Biochemist: What surface does this antibody Fv cover on its target, a bacterial DinB-like domain-containing protein?

The target sequence: MRASGSDEPGPPRQAGWTPSEILRHVAESDRWYAARLSPDVSGMALPDDPAEAIRRADRAFIGVVRAWWSVWGETVVEREGEQWTVRKVLRRRTAHLREHAQQLAQWLGE

The starting heavy and light chains: VH: QVQLQETGGGLVQPGASMKLSCKASGFTYKPTIWYWVRQRPGQGLEWVAWIMTLKDRTDYNDKVKGRATITRDTSSNTAYLQMSSLTSEDTAVYYCARSQLFMMYWGQGTTVTVSS VL: DIVLTQTPLTLPVSPGQRATISCRASQSLSDDDNSFLQWYQQKPGQPPKLLVYWDGILESGVPARFSGSGSGTDFTLTIHPVEPEDFATYFCQQLLGPRRTFGGGTKLEIK

Modelled complex:
């Protein structure tokens, strides 16, 4: 299980995030989840534009997952006291995306 | 801070064998691939062999297959390259490298010179 | 093994000019969005230094005058403007699996 909640992306910490802030957070979170498998991407720069940041982070995430599966498959890796697999990374990223999709829908009045 | 240090280079005679060692420190990830990559004088980089941790899969460049063996010792965080039947074409700087997926971390290299 | 062919073998340029280095692969290294080809710089007596990650992303601390582009089988490294510290040998490397192969290198020389 994750250590104290300081690093893993989670539910919004602040009320009133704008759609741009939500999108940037999603992009940073995708980078964070990819970095569980490949620390190479921890320092990957993301564009200031939220749409471009989402696209870059998504491409990097998919690339890392595909490469990891091909080389390491179900291998467990330890990151900061927590164990990760490709399946866990996919599950956690998907749950995080659902939370922020709901957040964005609420912002838009849905 | 990650570090890789190769040892075991030097002058060897044709037909002899060698054993190179690479000691790693500062790496926190267990799933990695150890590489030996060599560079002949004035030439480009050529992978020689690799071995995965945790899965014990290995592979060799066709130029060394049959006379090279890559191994690792997890307890000492060290990888080895043994080669036999050395010829002048094996004269090179031998680099140890490690990679999890994409970025390779390189040692400083150890020089092997095969001459009569 | 995937063969990477770099051209030119030697590229004389003057500081301030543009240098373009080509790498061609014997099979596709990419899908529409990701390219599994990296670029390294190597100076004499030193191990290779990563410049450009797969997909064209610059390594931390690498100046913006370096850029990697291309997809499929054709890739380029562009340096513009060339600075005196850029005279070195450049290698492409493919990353489709553990059998990491390299291009033959391009030596960037002062004209």

Structural biologist: It covers a helical stretch running from charged Arg59 to hydrophobic Trp68, Val71 and Trp72, along with patches around Pro39 and Val77. Numbering is sequential along each chain. Binder residues are marked heavy or light, and all others are the target's. Both the structures and the effects on binding are computed, not measured, and may be mistaken.

Biochemist: The first trial is heavy Y29F. Heavy Tyr29 lies against Pro39, Val77 and Arg79, and hydrogen-bonds to that arginine. What happens without its hydroxyl?

Structural biologist: The modelled interaction is about the same, so the starting design remains the reference, our best so far. Heavy Phe29 keeps only Pro39, but the backbone of heavy Lys30 now bonds to Arg79, which may compensate.

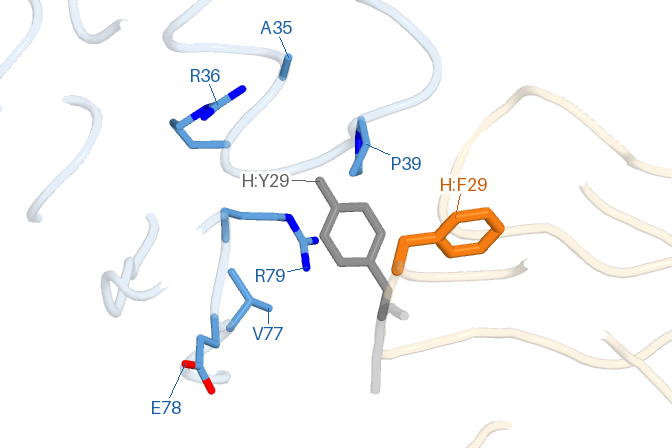
Heavy Y29F, with the old side chain gray, the new one orange, and target residues including Pro39, Val77 and Arg79 blue. Here and below, any dashes link polar atoms that lie close in one sampled model; the discussion ignores those that don't recur across predictions.

Biochemist: What about heavy M52F with light N34Y/I57F? Heavy Met52 rests on Val71 and Trp72, light Asn34 bonds to the Arg59 backbone, and light Ile57 meets Met44.

Structural biologist: That design is far less likely to bind, by the model. It cannot be placed reliably on the target, so there are no contacts to interpret. The added rings may crowd the interface, but no single mutation can be blamed.

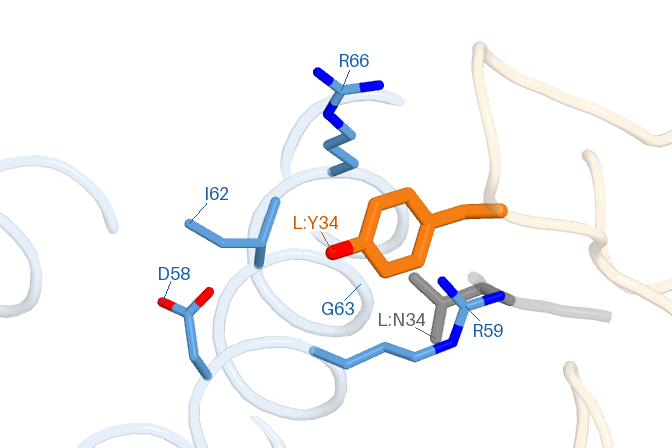
Light N34Y with target Arg59, Ile62, Gly63 and Arg66.

Biochemist: Light Asp33 hydrogen-bonds to Arg59 through its own backbone. How does light D33Y fare?

Structural biologist: The modelled interaction gets stronger, and this becomes the reference. Light Tyr33 keeps the backbone bond and adds packing against Ile62 and Arg66. The ring probably helps by covering nonpolar surface that a short carboxylate cannot. Elsewhere, heavy Phe102 moves from Val64 and Ala67 to Asp40 and Val41, and heavy Leu101 leaves Val71.

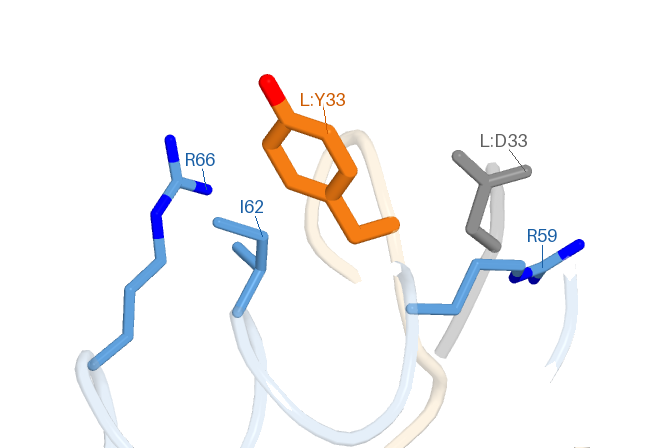
Light D33Y with target Arg59, Ile62 and Arg66.

Biochemist: Next is heavy Y29F with light Y53L/P98L. Heavy Tyr29 now bonds to the Leu37 backbone while touching Pro39, Val77 and Arg79. Light Tyr53, in the framework, grazes Met44, and light Pro98 has no lasting contact.

Structural biologist: By the model, this is more likely to bind, so all three mutations join the reference. Light Leu98 reaches Val71 from CDR-L3, light Leu53 brushes Asp40, and heavy Phe29 retains only Arg79. Heavy Leu101 regains Val71, and heavy Phe102 returns to Ala67. Better hydrophobic cover around Val71 is a plausible cause, though the mutations' contributions cannot be separated.

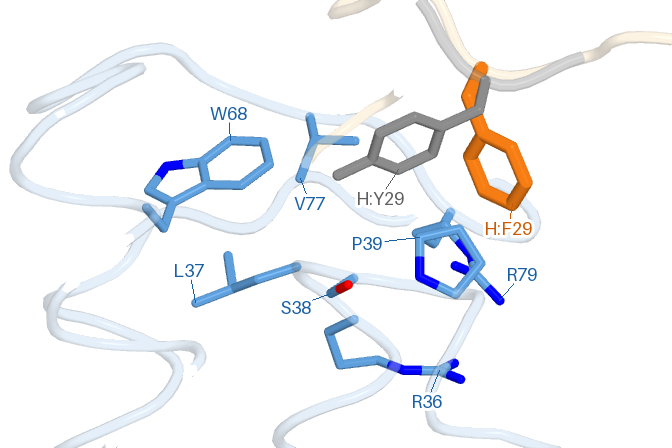
Heavy Y29F with target Leu37, Pro39, Val77 and Arg79.

Biochemist: In CDR-H3, heavy Gln100 leans on Trp68, and its backbone bonds to Trp72. What does heavy Q100N do?

Structural biologist: Predicted binding hardly moves, and the reference stays. The shorter amide keeps the backbone bond and trades Trp68 for Ser38 and Pro39, hydrogen-bonding to the serine. The exchange seems to be roughly even.

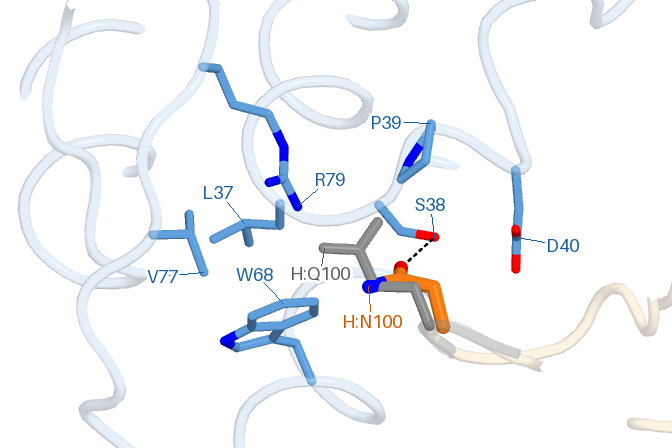
Heavy Q100N with target Ser38, Pro39 and Trp68.

Biochemist: And heavy P31E/L54A with light L58S? Heavy Pro31 nestles among Trp68, Trp72, Thr75 and Val77. Heavy Leu54 skims Thr75, and light Leu58 pairs backbone to backbone with Ala45.

Structural biologist: The modelled interaction gets weaker. Heavy Glu31 gains a salt bridge to Arg79 but loses Thr75, while heavy Ala54 and light Ser58 hold no stable contact. Light Asp55 also lets go of Arg56. A charge beside the tryptophans may be costly to bury, although the light-chain losses could matter as much.

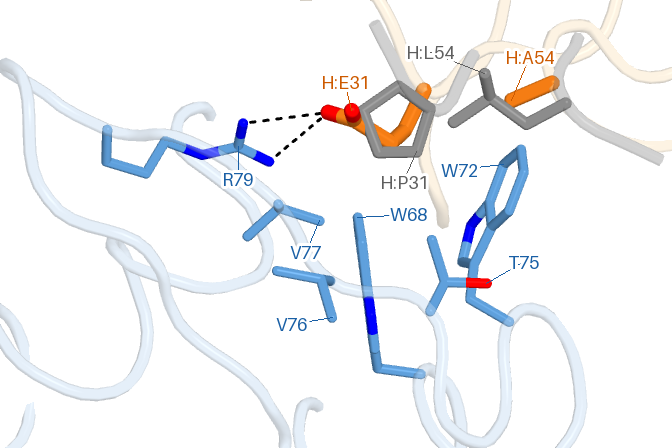
Heavy P31E/L54A with target Trp68, Trp72, Thr75, Val77 and Arg79.

Biochemist: Light Asp32 has no consistent partner on the target. What comes of lengthening it with light D32E?

Structural biologist: It is about as likely to bind, by the model, and is not kept. Light Glu32 does reach Arg66 to form a salt bridge. That arginine already pairs with light Asp31, so perhaps another acid adds little.

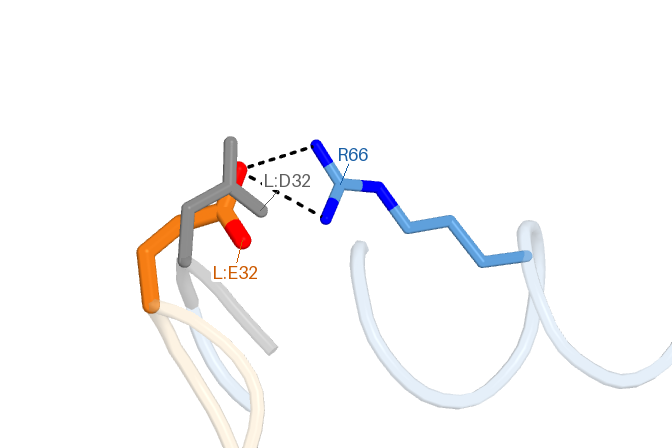
Light D32E with target Arg66.

Biochemist: Heavy Thr53 only brushes Trp72. How about heavy T53S?

Structural biologist: The modelled interaction holds level, leaving the reference unchanged. Serine brushes Trp72 too, which suggests that the threonine's methyl group does little here.

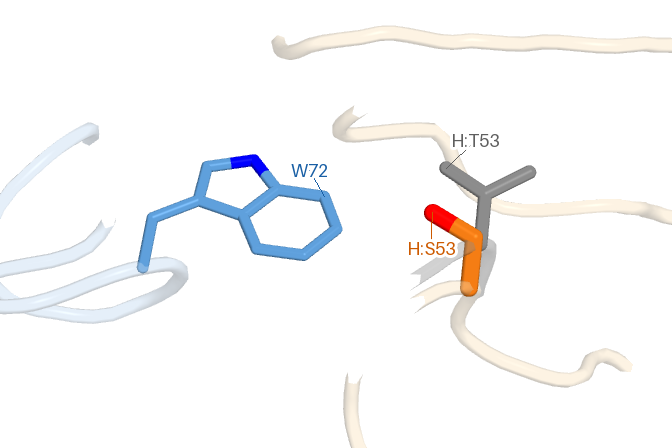
Heavy T53S with target Trp72.

Biochemist: Light Leu98 sits against Val71. What happens with its isomer, in light L98I?

Structural biologist: The design becomes less likely to bind, by the model. Light Ile98 still meets Val71, and heavy Phe102 even gains Val64, so the contacts don't explain the drop. Branching next to the backbone may suit this loop less well.

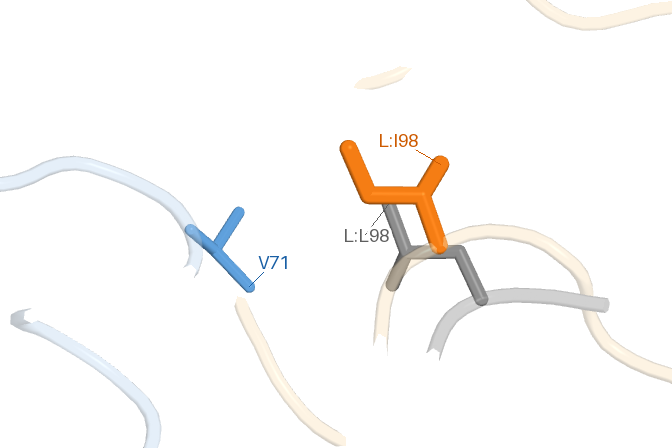
Light L98I with target Val71.

Biochemist: In CDR-L2, light Asp55 forms salt bridges with Arg56 and Arg59, and its backbone bonds to Arg56. What does light D55A give?

Structural biologist: A weaker modelled interaction. Light Ala55 makes no persistent contact, and light Asn34 loses its bond to the Gly63 backbone. Since this mutation comes alone, it is good evidence that the aspartate matters, most likely by complementing the arginines' positive charge.

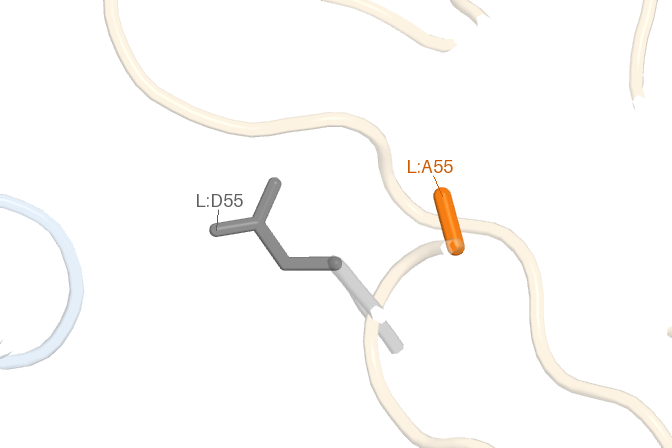
Light D55A, with the old binder laid onto the new pose and no target residue near enough to draw.

Biochemist: Now take heavy L101P with light L58P/S60D. Heavy Leu101 spans Ser38, Val64, Ala67, Trp68 and Val71. Light Leu58 bonds to the Ala45 backbone, and light Ser60 to that of Gly43.

Structural biologist: By the model, that combination is less likely to bind. Heavy Pro101 retains only Ser38. Light Pro58 touches Arg56 and light Asp60 touches Gly43, but the hydrogen bonds are gone. Proline lacks both leucine's reach and a backbone NH, so lost packing and lost bonds may each contribute.

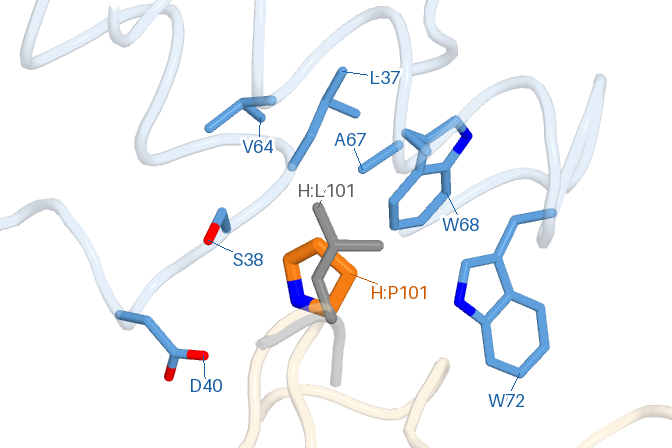
Heavy L101P with target Ser38, Val64, Ala67 and Trp68.

Biochemist: What of heavy T32Y with light W54Q/L58W? Heavy Thr32 grazes Trp72, light Trp54 covers Ala60, Gly63 and Val64, and light Leu58 has its Ala45 bond.

Structural biologist: Here the modelled interaction weakens. Light Gln54 finds no regular partner, light Trp58 exchanges the Ala45 bond for contact with Val41, and heavy Tyr32 still only grazes Trp72. Small residues leave a flat patch on the helix that should suit a broad ring, so losing light Trp54 is a reasonable suspect, though it is not isolated.

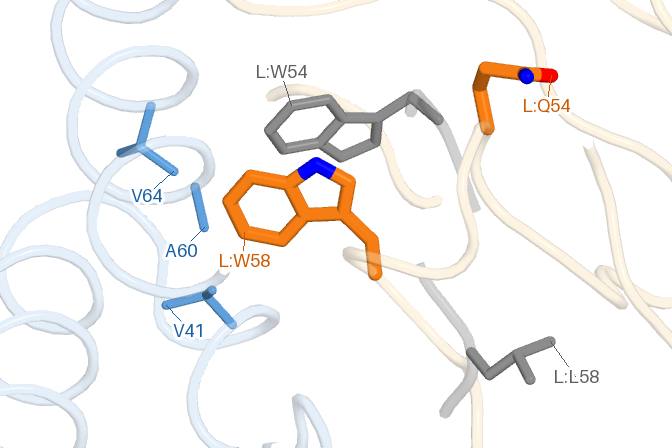
Light W54Q/L58W with target Val41, Ala60 and Val64, the old binder laid onto the new pose.

Biochemist: Another trial combines heavy F29Y/F102L with light L98G. Heavy Phe29 contacts Arg79, heavy Phe102 contacts Ala67, and light Leu98 contacts Val71. The result?

Structural biologist: The modelled interaction gets much weaker. Heavy Tyr29 touches Pro39 and Arg79, but heavy Leu102 merely skims Asp40, and light Gly98 loses Val71. Tyrosine and phenylalanine were interchangeable at heavy position 29 earlier, so uncovering Ala67 and Val71 seems the likelier cause.

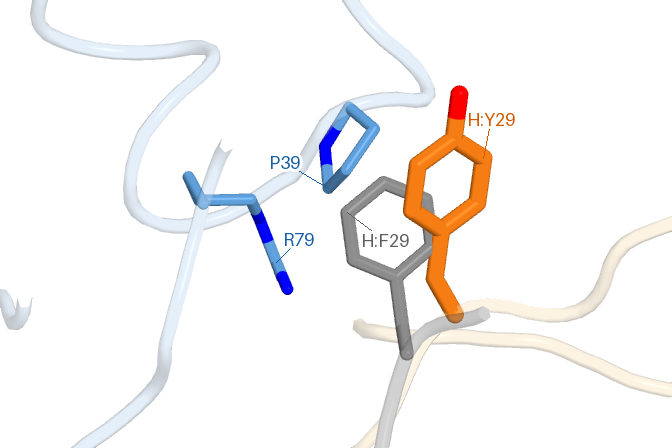
Heavy F29Y with target Pro39 and Arg79.

Biochemist: And heavy I33S/L54V with light D55R? Heavy Ile33 presses on Trp72, heavy Leu54 skims Thr75, and light Asp55 pairs with Arg56 and Arg59.

Structural biologist: The model makes this far less likely to bind. Light Arg55 lies against Arg59 and Ala60, bringing like charges together. Heavy Ser33 hardly reaches Trp72, though heavy Val54 settles on Thr75. The binder shifts, and heavy Pro31 loses Trp68, Trp72 and Thr75. Repulsion and lost hydrophobic packing may well act together.

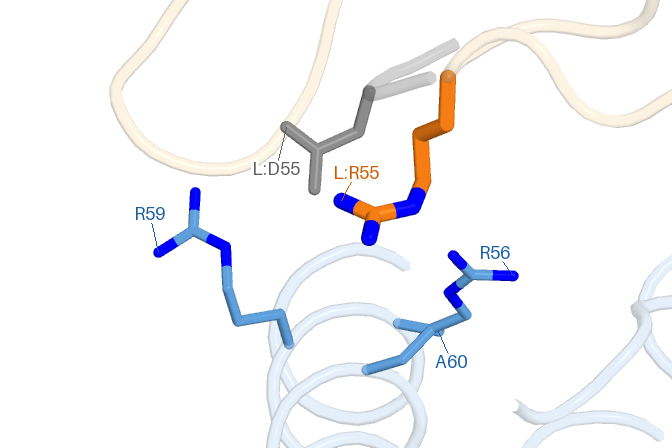
Light D55R with target Arg56, Arg59 and Ala60.

Biochemist: Light Asn34 hydrogen-bonds to the backbones of Arg59 and Gly63. What follows from light N34L?

Structural biologist: There is no clear change in the modelled interaction, so the reference stands. Light Leu34 and light Tyr33 rest on Gly63, and light Trp54 gains a hydrogen bond to Asp40. These gains may offset the lost polar contacts, which include light Asp31's salt bridge to Arg66.

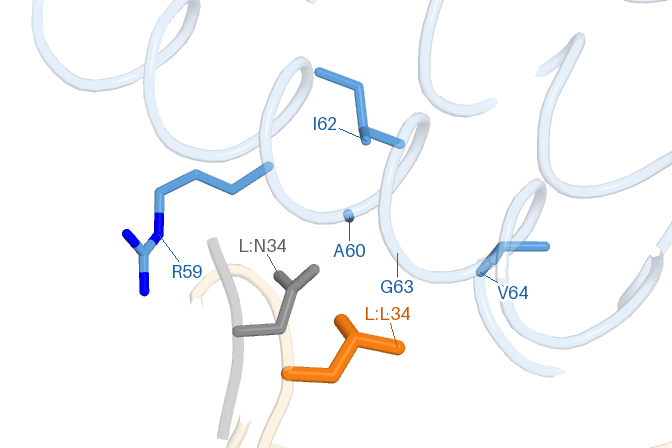
Light N34L with target Arg59, Ile62 and Gly63.

Biochemist: Heavy Leu54 has that glancing contact with Thr75. What does heavy L54Y do?

Structural biologist: By the model, binding is about as likely as before, and the mutation is not carried forward. Heavy Tyr54 makes no sustained contact, which suggests a position at the margin of the interface.

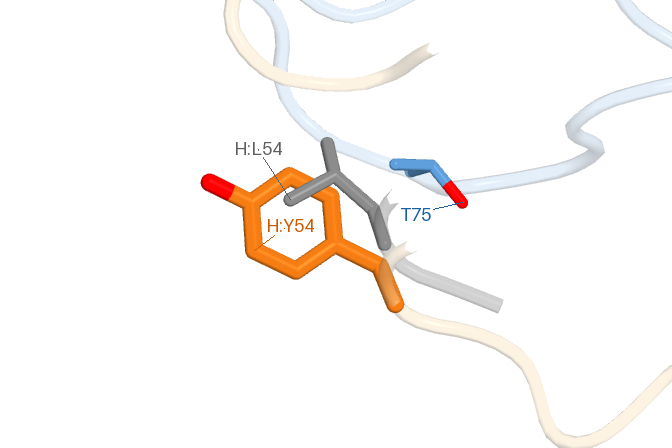
Heavy L54Y with target Thr75.

Biochemist: Which design is best overall?

Structural biologist: The one carrying heavy Y29F and light D33Y/Y53L/P98L. By the model, it is far more likely to bind than the starting design, and its interface is predicted with confidence.

Its sequences are: VH: QVQLQETGGGLVQPGASMKLSCKASGFTFKPTIWYWVRQRPGQGLEWVAWIMTLKDRTDYNDKVKGRATITRDTSSNTAYLQMSSLTSEDTAVYYCARSQLFMMYWGQGTTVTVSS VL: DIVLTQTPLTLPVSPGQRATISCRASQSLSDDYNSFLQWYQQKPGQPPKLLVLWDGILESGVPARFSGSGSGTDFTLTIHPVEPEDFATYFCQQLLGLRRTFGGGTKLEIK

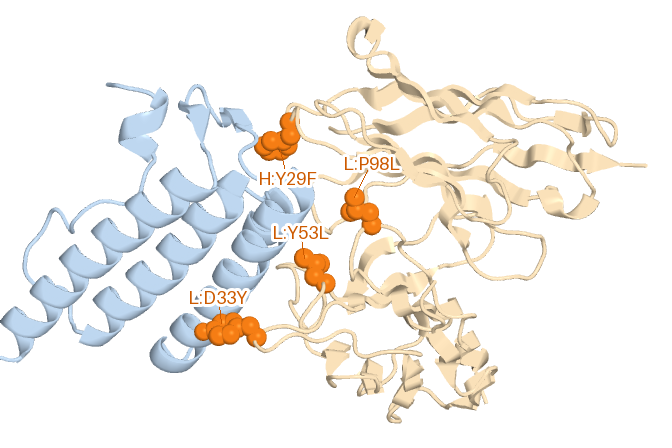
The whole final complex, with the target pale blue, the binder pale orange, and side chains that differ from the start as orange spheres.

Biochemist: So what does this target want from a binder?

Structural biologist: The predictions favor hydrophobic cover along the helix and an acid facing its arginines. Single mutations give the clearest support to light Tyr33 against Ile62, light Asp55 against Arg56 and Arg59, and leucine over isoleucine at light position 98, against Val71.

Less directly, combined mutations favor nonpolar heavy Pro31, heavy Ile33 and heavy Met52 around Trp72, bulky heavy Leu101 and heavy Phe102 over Ala67, and the broad ring of light Trp54 over Gly63. They also favor keeping the backbone bonds from light Leu58 and light Ser60 to the loop at Gly43 and Ala45.

Heavy positions 29, 53, 54 and 100 and light positions 32 and 34 tolerate the single mutations tried, and an extra salt bridge or hydrogen bond need not improve predicted binding. The predictions argue against removing or reversing the charge at light position 55, shrinking the central hydrophobic side chains or making them polar, and adding several aromatic rings at once where the chains already meet.